Tuning a minibinder against a plasmid stabilization protein

A tryptophan sits on a loop of the target, a plasmid stabilization protein from Methanomicrobiales, just after a tyrosine and a proline. The binding site runs from this loop across neighboring strands to a helix bearing arginines.

Target sequence: MTYTLFWTRRSEKDLAKLSADQADRIVTKIESIADDPHRTAEPCEGYPWYHQRVGKYRAVLTIDDTDLKIWVLKVGLRKNVYDR

Starting binder, a helical protein of 73 residues: QYPPFDQFANHPNIIIRLLKFMAENPKAVGVDKKLAKKGLKIAKEKTTYTEEERKEMGIVFARLFKYIDKVTQ

Structure prediction before any mutation:
């Protein structure tokens, strides 16, 4: 089963701040997980979202198993999470 | 037009999922729980919204994205 990807306006704005190469790597990675997002996306315990690592960046996303939808909520640097 | 909410308007499950977290989950501190509870009640009852309801949802979802930034640093 393939999930349909949606990008919030926030996540599009985040990508637009990146170089074309970095944005493409992130989009390609998120597209690559759409068939089985639970395999690599890590749940954020106690939150209704997951994160997916892409190099030094992280995508915060929801996974809806009923409607088979993924929403990428934001994209940001991972720098602030390496010890927490 | 209320972009933080309107982008989700045809997707009731994500609306409910995010509002439920904001309204009911103890981890959602520093958020407007009264407004989130109001929005959750509306979203559970219907899938189309008046202009006033969309305004209120826009406020809640704008706060949601600020909250997401805070907890995903």
């Amino acid at each position: 089963m393939t999930y349909t990807l949606f990008w919030t306006r926030r996540s599009e704005k985040d990508l637009a701040k990146l170089s074309a190469d970095q944005a493409d790597r992130i989009v390609t990675k998120i597209e690559s997980i759409a068939d089985d997002p639970h395999r690599t996306a890590e749940p954020c315990e106690g939150y209704p979202w997951y994160h997916q690592r892409v190099g030094k960046y992280r995508a915060v996303l929801t996974i809806d198993d009923t409607d088979l939808k993924i929403w990428v909520l934001k994209v940001g640097l991972r720098k602030n999470v390496y010890d927490r | 037009q209320y972009p933080p909410f309107d982008q989700f308007a045809n997707h009731p499950n994500i609306i409910i999922r995010l509002l439920k977290f904001m309204a009911e989950n103890p981890k959602a501190v520093g958020v407007d729980k009264k407004l989130a509870k109001k929005g959750l009640k509306i979203a559970k009852e219907k899938t189309t919204y008046t202009e006033e309801e969309r305004k209120e949802m826009g406020i809640v979802f704008a706060r949601l994205f600020k909250y997401i930034d805070k907890v995903t640093q």

That tryptophan is target W49. The binder's second and fourth helices approach its loop, while the first helix lies near target T8 and W71. Every structure and every shift in binding described here is computed, and none is measured. Each variant is made from, and compared with, the parent sequence, meaning the best binder so far. Changes always refer to binder residues.

1. Binder D69, in the fourth helix, forms salt bridges with target R10 and K74. Evaluate D69W: is the predicted binder better, worse, or equivalent? Result: Far worse, so the parent sequence stays. Tryptophan rests against target K74 but cannot pair with its charge, which suggests that this positive patch favors an acidic partner.

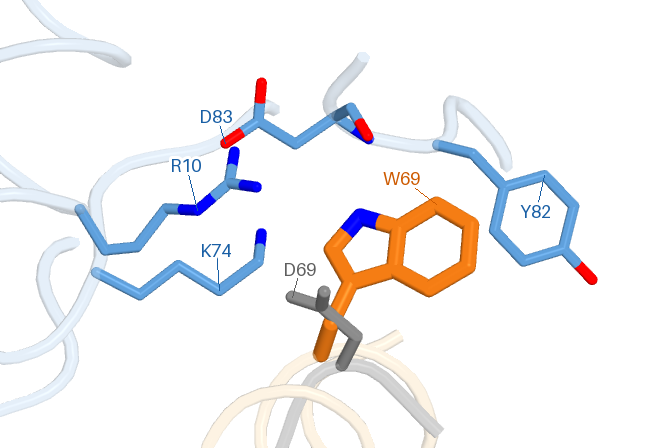
D69W beside target R10, K74, Y82 and D83, with the old side chain gray, the new one orange and target residues blue. Here and below, any dashes link polar atoms that lie close in one sampled model; the text goes by what most predictions agree on, which may be fewer bonds.

2. In the same helix, binder F65 lies against target R10 and L73, and binder Y67 against target Y47 and W49. How does F65Y+Y67L look for binding? Result: Poor; predicted binding deteriorates, and the variant is dropped. The new tyrosine hydrogen-bonds to target T8 and the L73 backbone, while the leucine keeps target Y47 but loses W49. Reduced aromatic packing may outweigh the new bonds, though either change could be responsible.

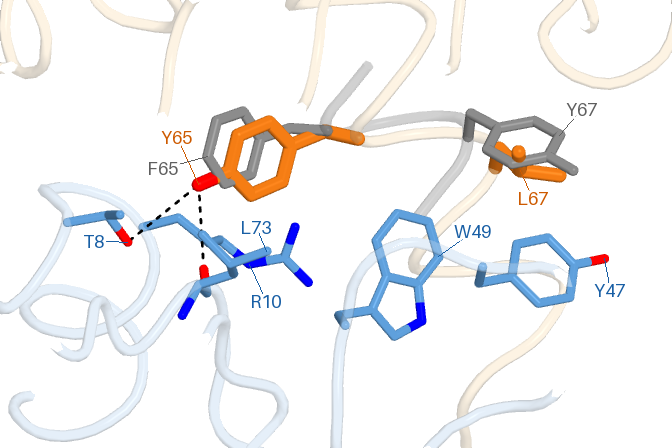
F65Y+Y67L with target T8, R10, Y47, W49 and L73.

3. Binder F8, in the first helix, contacts target T8 and W71, and binder R17, in the second, contacts target P48 and T62. Should F8I+R17Y bind worse than the parent sequence? Result: Yes, it is predicted to be far worse and is discarded. Isoleucine retains target W71 but loses T8, and tyrosine hydrogen-bonds to the target P48 backbone but leaves T62. Losing the ring at position 8 is a plausible cause, but is not tested alone.

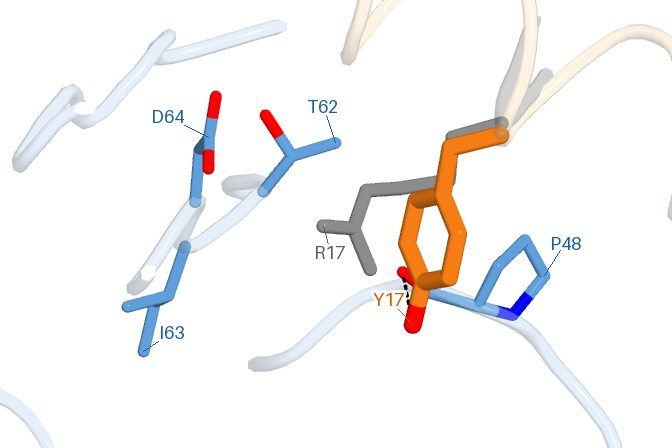
R17Y with target P48, T62, I63 and D64.

4. Binder Q7, in the first helix, leans on target T8 and hydrogen-bonds to the target R9 backbone. What would you expect from Q7A? Result: Expect much weaker binding, so glutamine stays. Alanine only grazes target T8, R9 and W71. Its methyl group offers neither the reach nor the hydrogen bonding of an amide, which probably explains the loss.

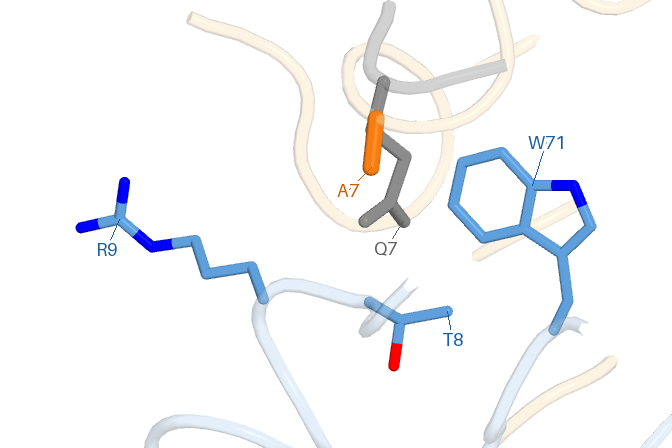
Q7A near target T8, R9 and W71.

5. Binder L18, in the second helix, just brushes target P48, W49 and T62. Could L18F cost the binder some of its grip? Result: No, the predicted grip tightens, and this variant becomes the parent sequence. Phenylalanine settles against target P48, W49, T62 and L73. The larger ring appears to fill a mostly nonpolar space, compensating for a lost hydrogen bond between binder N13 and target D64.

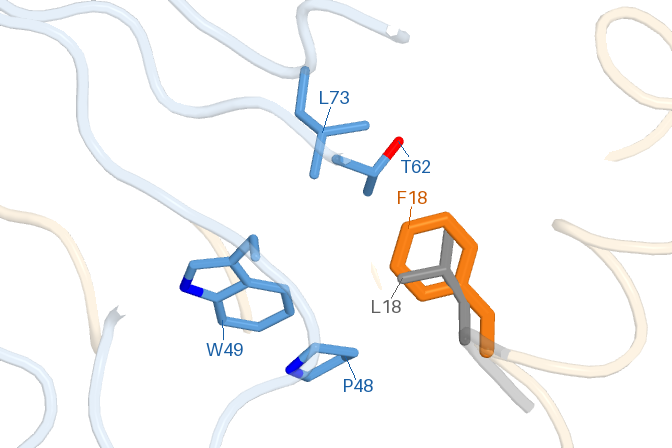
L18F among target P48, W49, T62 and L73.

6. Binder F18 now occupies that space, and binder loop residue N25 hydrogen-bonds to the target G46 backbone. Evaluate F18L+N25S: better, worse, or equivalent? Result: About equivalent in the prediction, and the parent sequence stands. Leucine keeps only target W49 and serine loses the backbone bond, but binder N13 regains target D64. Compensation is possible, though the contacts do not clearly explain why restoring leucine costs so little.

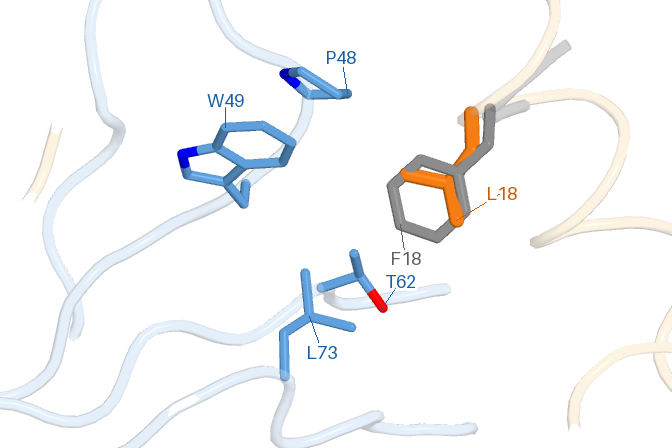
F18L among target P48, W49, T62 and L73.

7. The parent sequence still has F18 against target P48, W49, T62 and L73. How does F18G look for binding? Result: Very poor; predicted binding deteriorates sharply, and phenylalanine stays. No reliable bound arrangement emerges. Glycine removes the side chain and tends to destabilize helices, so this position probably needs the nonpolar bulk that leucine or phenylalanine supplies.

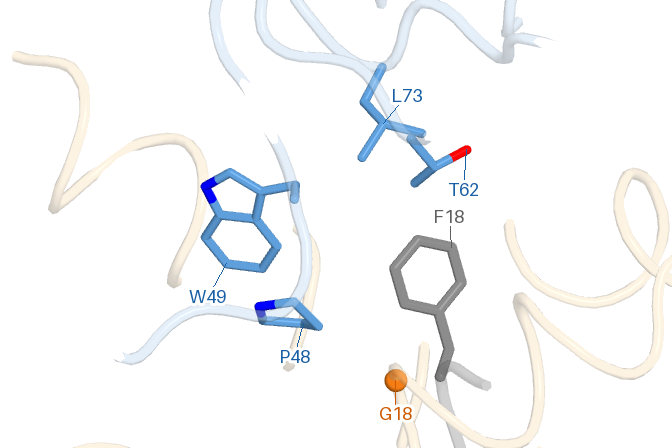
F18G with target P48, W49, T62 and L73.

8. Binder loop residue H11 touches target F6, K69 and W71, hydrogen-bonding to K69, while binder V71, in the fourth helix, touches target Y47 and W49. Should H11S+V71E bind worse than the parent sequence? Result: No, it is predicted to bind about the same, and is not adopted. Serine hydrogen-bonds to target W71, and glutamate to target W49 and H51. These polar contacts may offset packing lost elsewhere around target Y47 and W49.

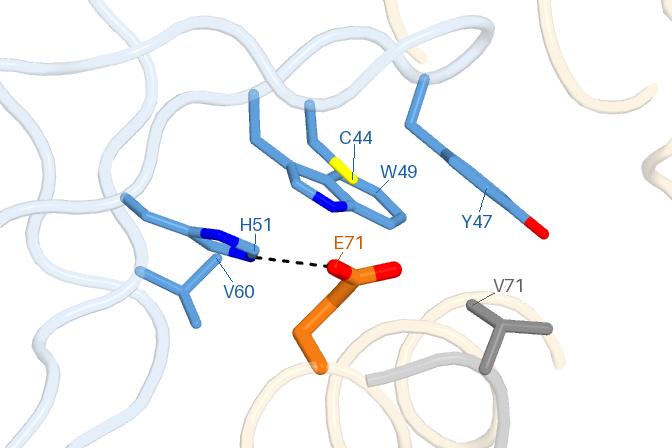
V71E, with the old binder laid onto the new pose, near target Y47, W49, H51 and V60.

9. Binder H11 meets target F6, K69 and W71, and binder F21, in the second helix, meets target Y47 and P48. Binder T72, in the fourth, touches target W49 and V60 and hydrogen-bonds to target K74 and, through backbone, R58. What would you expect from H11D+F21V+T72R? Result: Expect much weaker binding; none of the changes is kept. Aspartate pairs with target K69 but approaches the negative D64 and D67, valine keeps the old partners, and arginine loses those of threonine. That last loss is a likely contributor, although the effects cannot be separated.

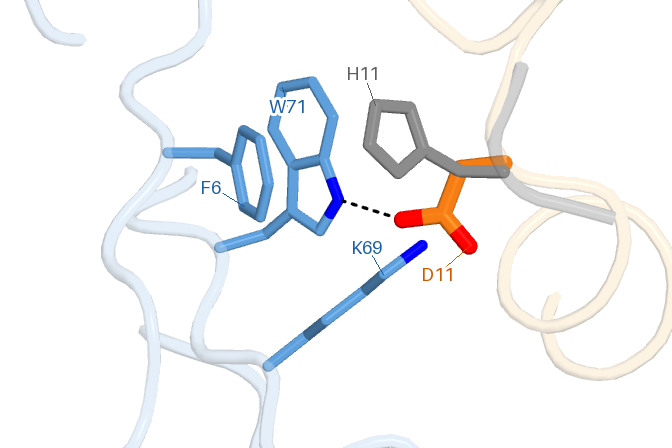
H11D beside target F6, K69 and W71.

10. Binder I68, in the fourth helix, rests on target W49, while binder F21 and T72 hold the contacts just described. Could F21M+I68F+T72W cost the binder some grip? Result: Yes, the modelled grip loosens greatly, and the variant is set aside. The binder cannot be placed with confidence, so its new contacts are unknown. Large rings at positions 68 and 72 may crowd the surface around target W49.

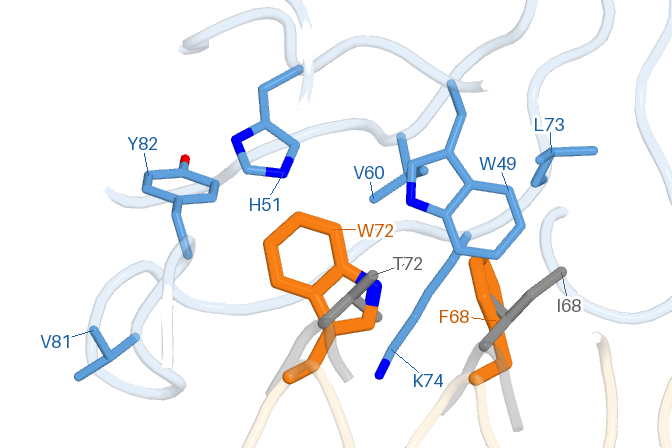
I68F+T72W with target W49, H51, V60, L73 and K74.

11. Binder R17 currently touches target P48 and hydrogen-bonds to the target I63 backbone. Evaluate R17G: is the predicted binder better, worse, or equivalent? Result: Roughly equivalent, leaving the parent sequence in place. Glycine makes no lasting contact, while binder N13 recovers its bond to target D64. The arginine apparently contributes little overall.

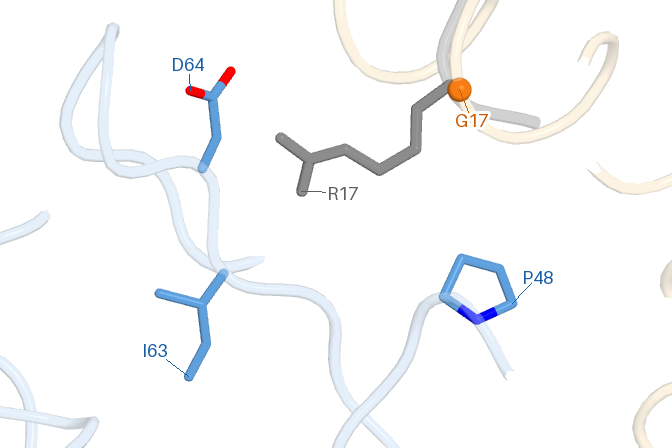
R17G near target P48, I63 and D64.

12. Binder H11 sits against target F6, K69 and W71, and binder N25 bonds to the target G46 backbone. How does H11S+N25H look? Result: Unremarkable, with predicted binding essentially unchanged and neither change retained. Serine hydrogen-bonds to target K69 and W71, while the new histidine only skims target Y47. A small polar residue seems an adequate substitute at position 11.

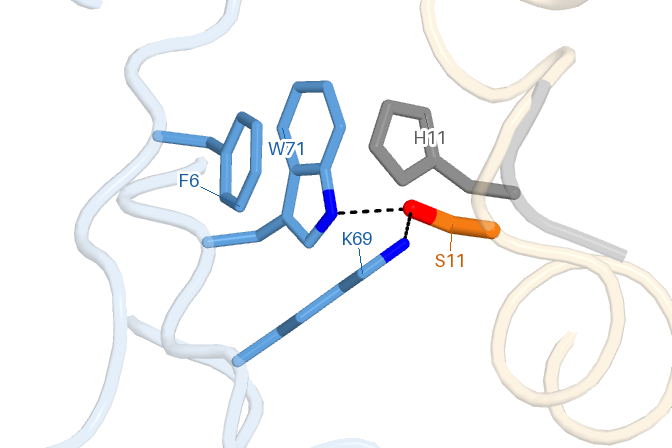
H11S beside target F6, K69 and W71.

13. Binder G39, in the third helix, and E52, in the fourth, have no consistent contact with the target. Should G39L+E52Q bind worse than the parent sequence? Result: No, it is predicted to bind better, and both changes carry forward. Neither new residue engages the target. Elsewhere, binder Q7 gains target W71 and binder F18 loses target W49, among other shifts that offer no clear explanation. Replacing a helical glycine may steady the fold, but the glutamine could also matter.

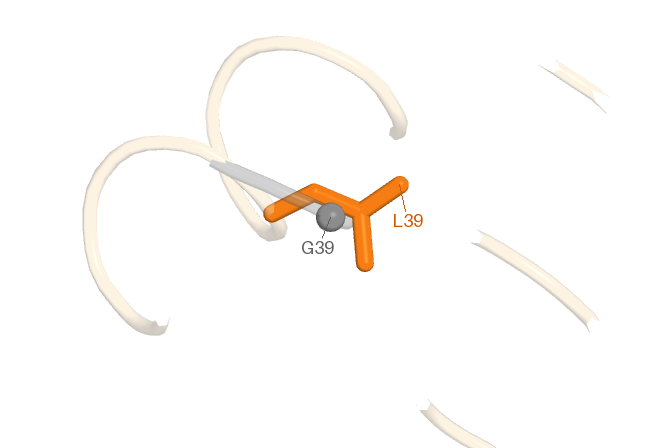
G39L, with no target residue close enough to be drawn.

14. Binder F8 lies against target T8 and W71, binder F65 now only grazes target T8 and L73, and the binder's terminal Q73 brushes target R58, K74 and K79. What would you expect from F8L+F65P+Q73I? Result: Expect far weaker binding, so the parent sequence stays. The model finds no dependable placement. Proline may disrupt the fourth helix, and removing the ring at position 8 may add to the damage.

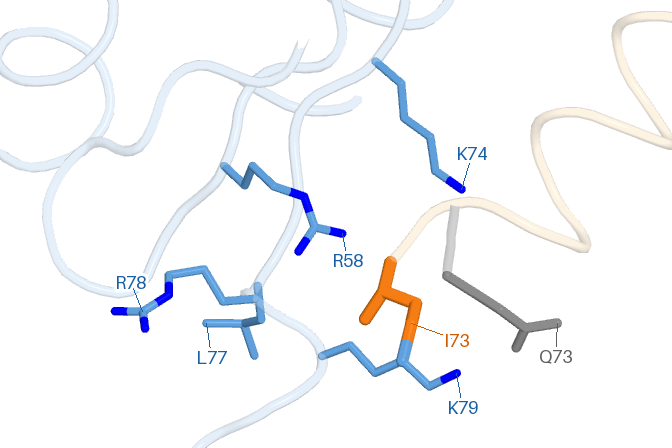
Q73I near target R58, K74, L77, R78 and K79.

15. Binder I68 contacts target W49. Could I68V, which removes a single carbon, cost the binder some grip? Result: Yes, the predicted grip loosens greatly, and isoleucine stays. Valine actually touches target V60, L73 and K74 as well as W49, but binder Y67 loses target Y47 and binder T72 loses target W49. Perhaps the helix settles differently; the contacts alone do not explain so large a loss.

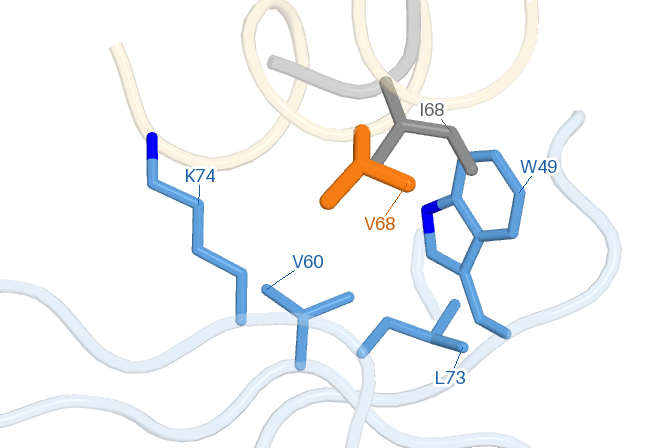
I68V among target W49, V60, L73 and K74.

16. Binder P4, in the first helix, has no stable target contact, and binder H11 meets target F6, K69 and W71. Binder R17 touches target P48 and hydrogen-bonds to target T62 and the I63 backbone. Evaluate P4Y+H11D+R17M: better, worse, or equivalent? Result: A better predicted binder, and the new parent sequence. Tyrosine brushes target R9, aspartate hydrogen-bonds to target W71 despite the nearby D64 and D67, and methionine lies against target P48 and T62. Binder I14 and F18 regain target T62 and W49, respectively. Improved nonpolar packing is a reasonable guess, but no single change can take the credit.

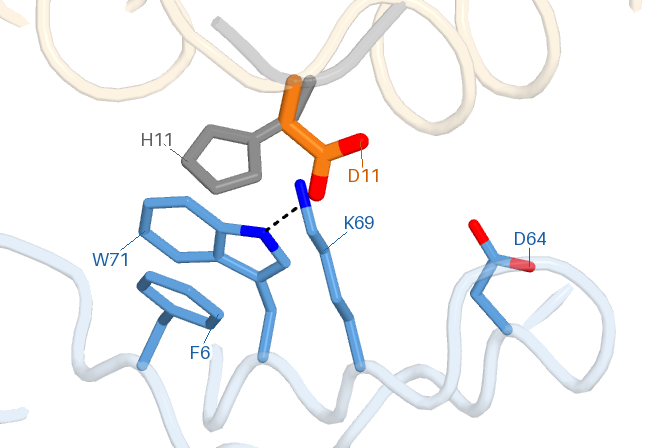
H11D with target F6, D64, K69 and W71.

17. Binder Y4 makes only glancing contact with target R9, and binder L39 has no regular target partner. How does Y4P+L39G look for binding? Result: Poor; computed binding deteriorates, so tyrosine and leucine remain. Neither restored residue engages the target, and binder N13 loses its bond to target D64. An indirect effect through helix stability is plausible, from either position or both.

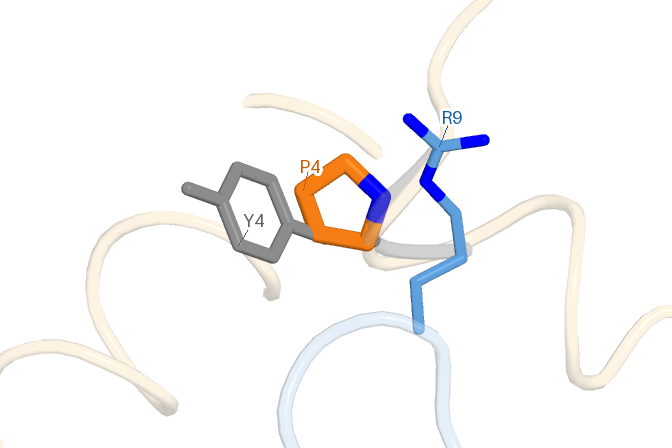
Y4P near target R9.

18. In the binder's fourth helix, M57 has no persistent target contact, Y67 touches target Y47, and V71 touches target Y47 and W49. Should M57F+Y67F+V71A bind worse than the parent sequence? Result: No, predicted binding is about the same, and the variant is not kept. Binder F57 stays off the target, while binder F67 picks up target W49 as binder A71 gives it up, possibly an even trade.

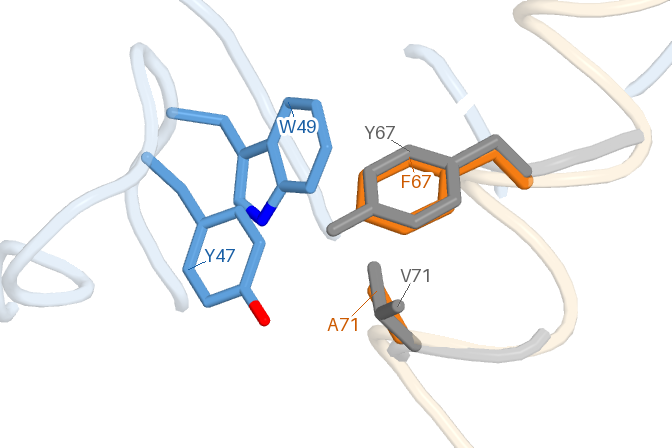
Y67F+V71A beside target Y47 and W49.

The best design overall is variant 16, which carries P4Y+H11D+R17M+L18F+G39L+E52Q. It is predicted to bind far better than the start, with a confidently modelled interface.

Final sequence: QYPYFDQFANDPNIIIMFLKFMAENPKAVGVDKKLAKKLLKIAKEKTTYTEQERKEMGIVFARLFKYIDKVTQ

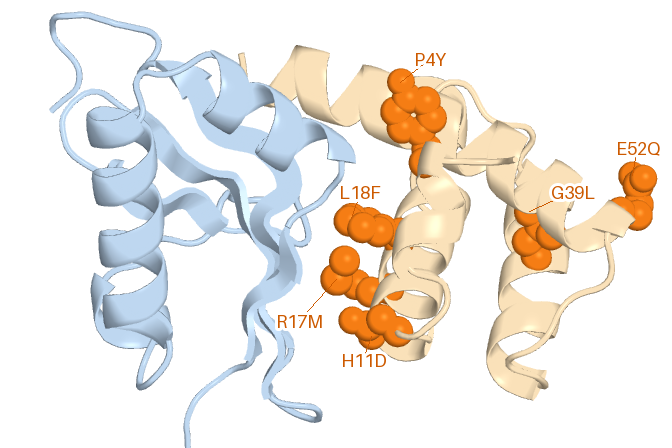
The whole final complex, with the target pale blue, the binder pale orange and side chains that differ from the start as orange spheres.

Against this target, the predictions favor a nonpolar center with well-placed polar contacts around it. Binder position 18 wants a substantial hydrophobic side chain facing target P48, W49, T62 and L73: phenylalanine beats leucine as a single change, though leucine does as well alongside N25S. Binder position 68 favors isoleucine against target W49. Single changes also support keeping binder Q7, whose amide reaches the target R9 backbone, and binder D69, whose charge complements target R10 and K74.

Binder F8, F21, F65 and T72 look worth preserving, as does an aromatic ring at position 67, though that evidence comes only from combined changes. Binder positions 11, 17, 25 and 71 appear more forgiving. The predictions also favor keeping binder Y4 and L39 as a pair, despite their making little or no target contact.

The changes to avoid are glycine at position 18, shorter side chains at 7 and 68, and a bulky neutral residue in place of the acid at 69. Large residues at 72 and proline within the fourth helix are also suspect, since both appear only in variants predicted to bind far worse.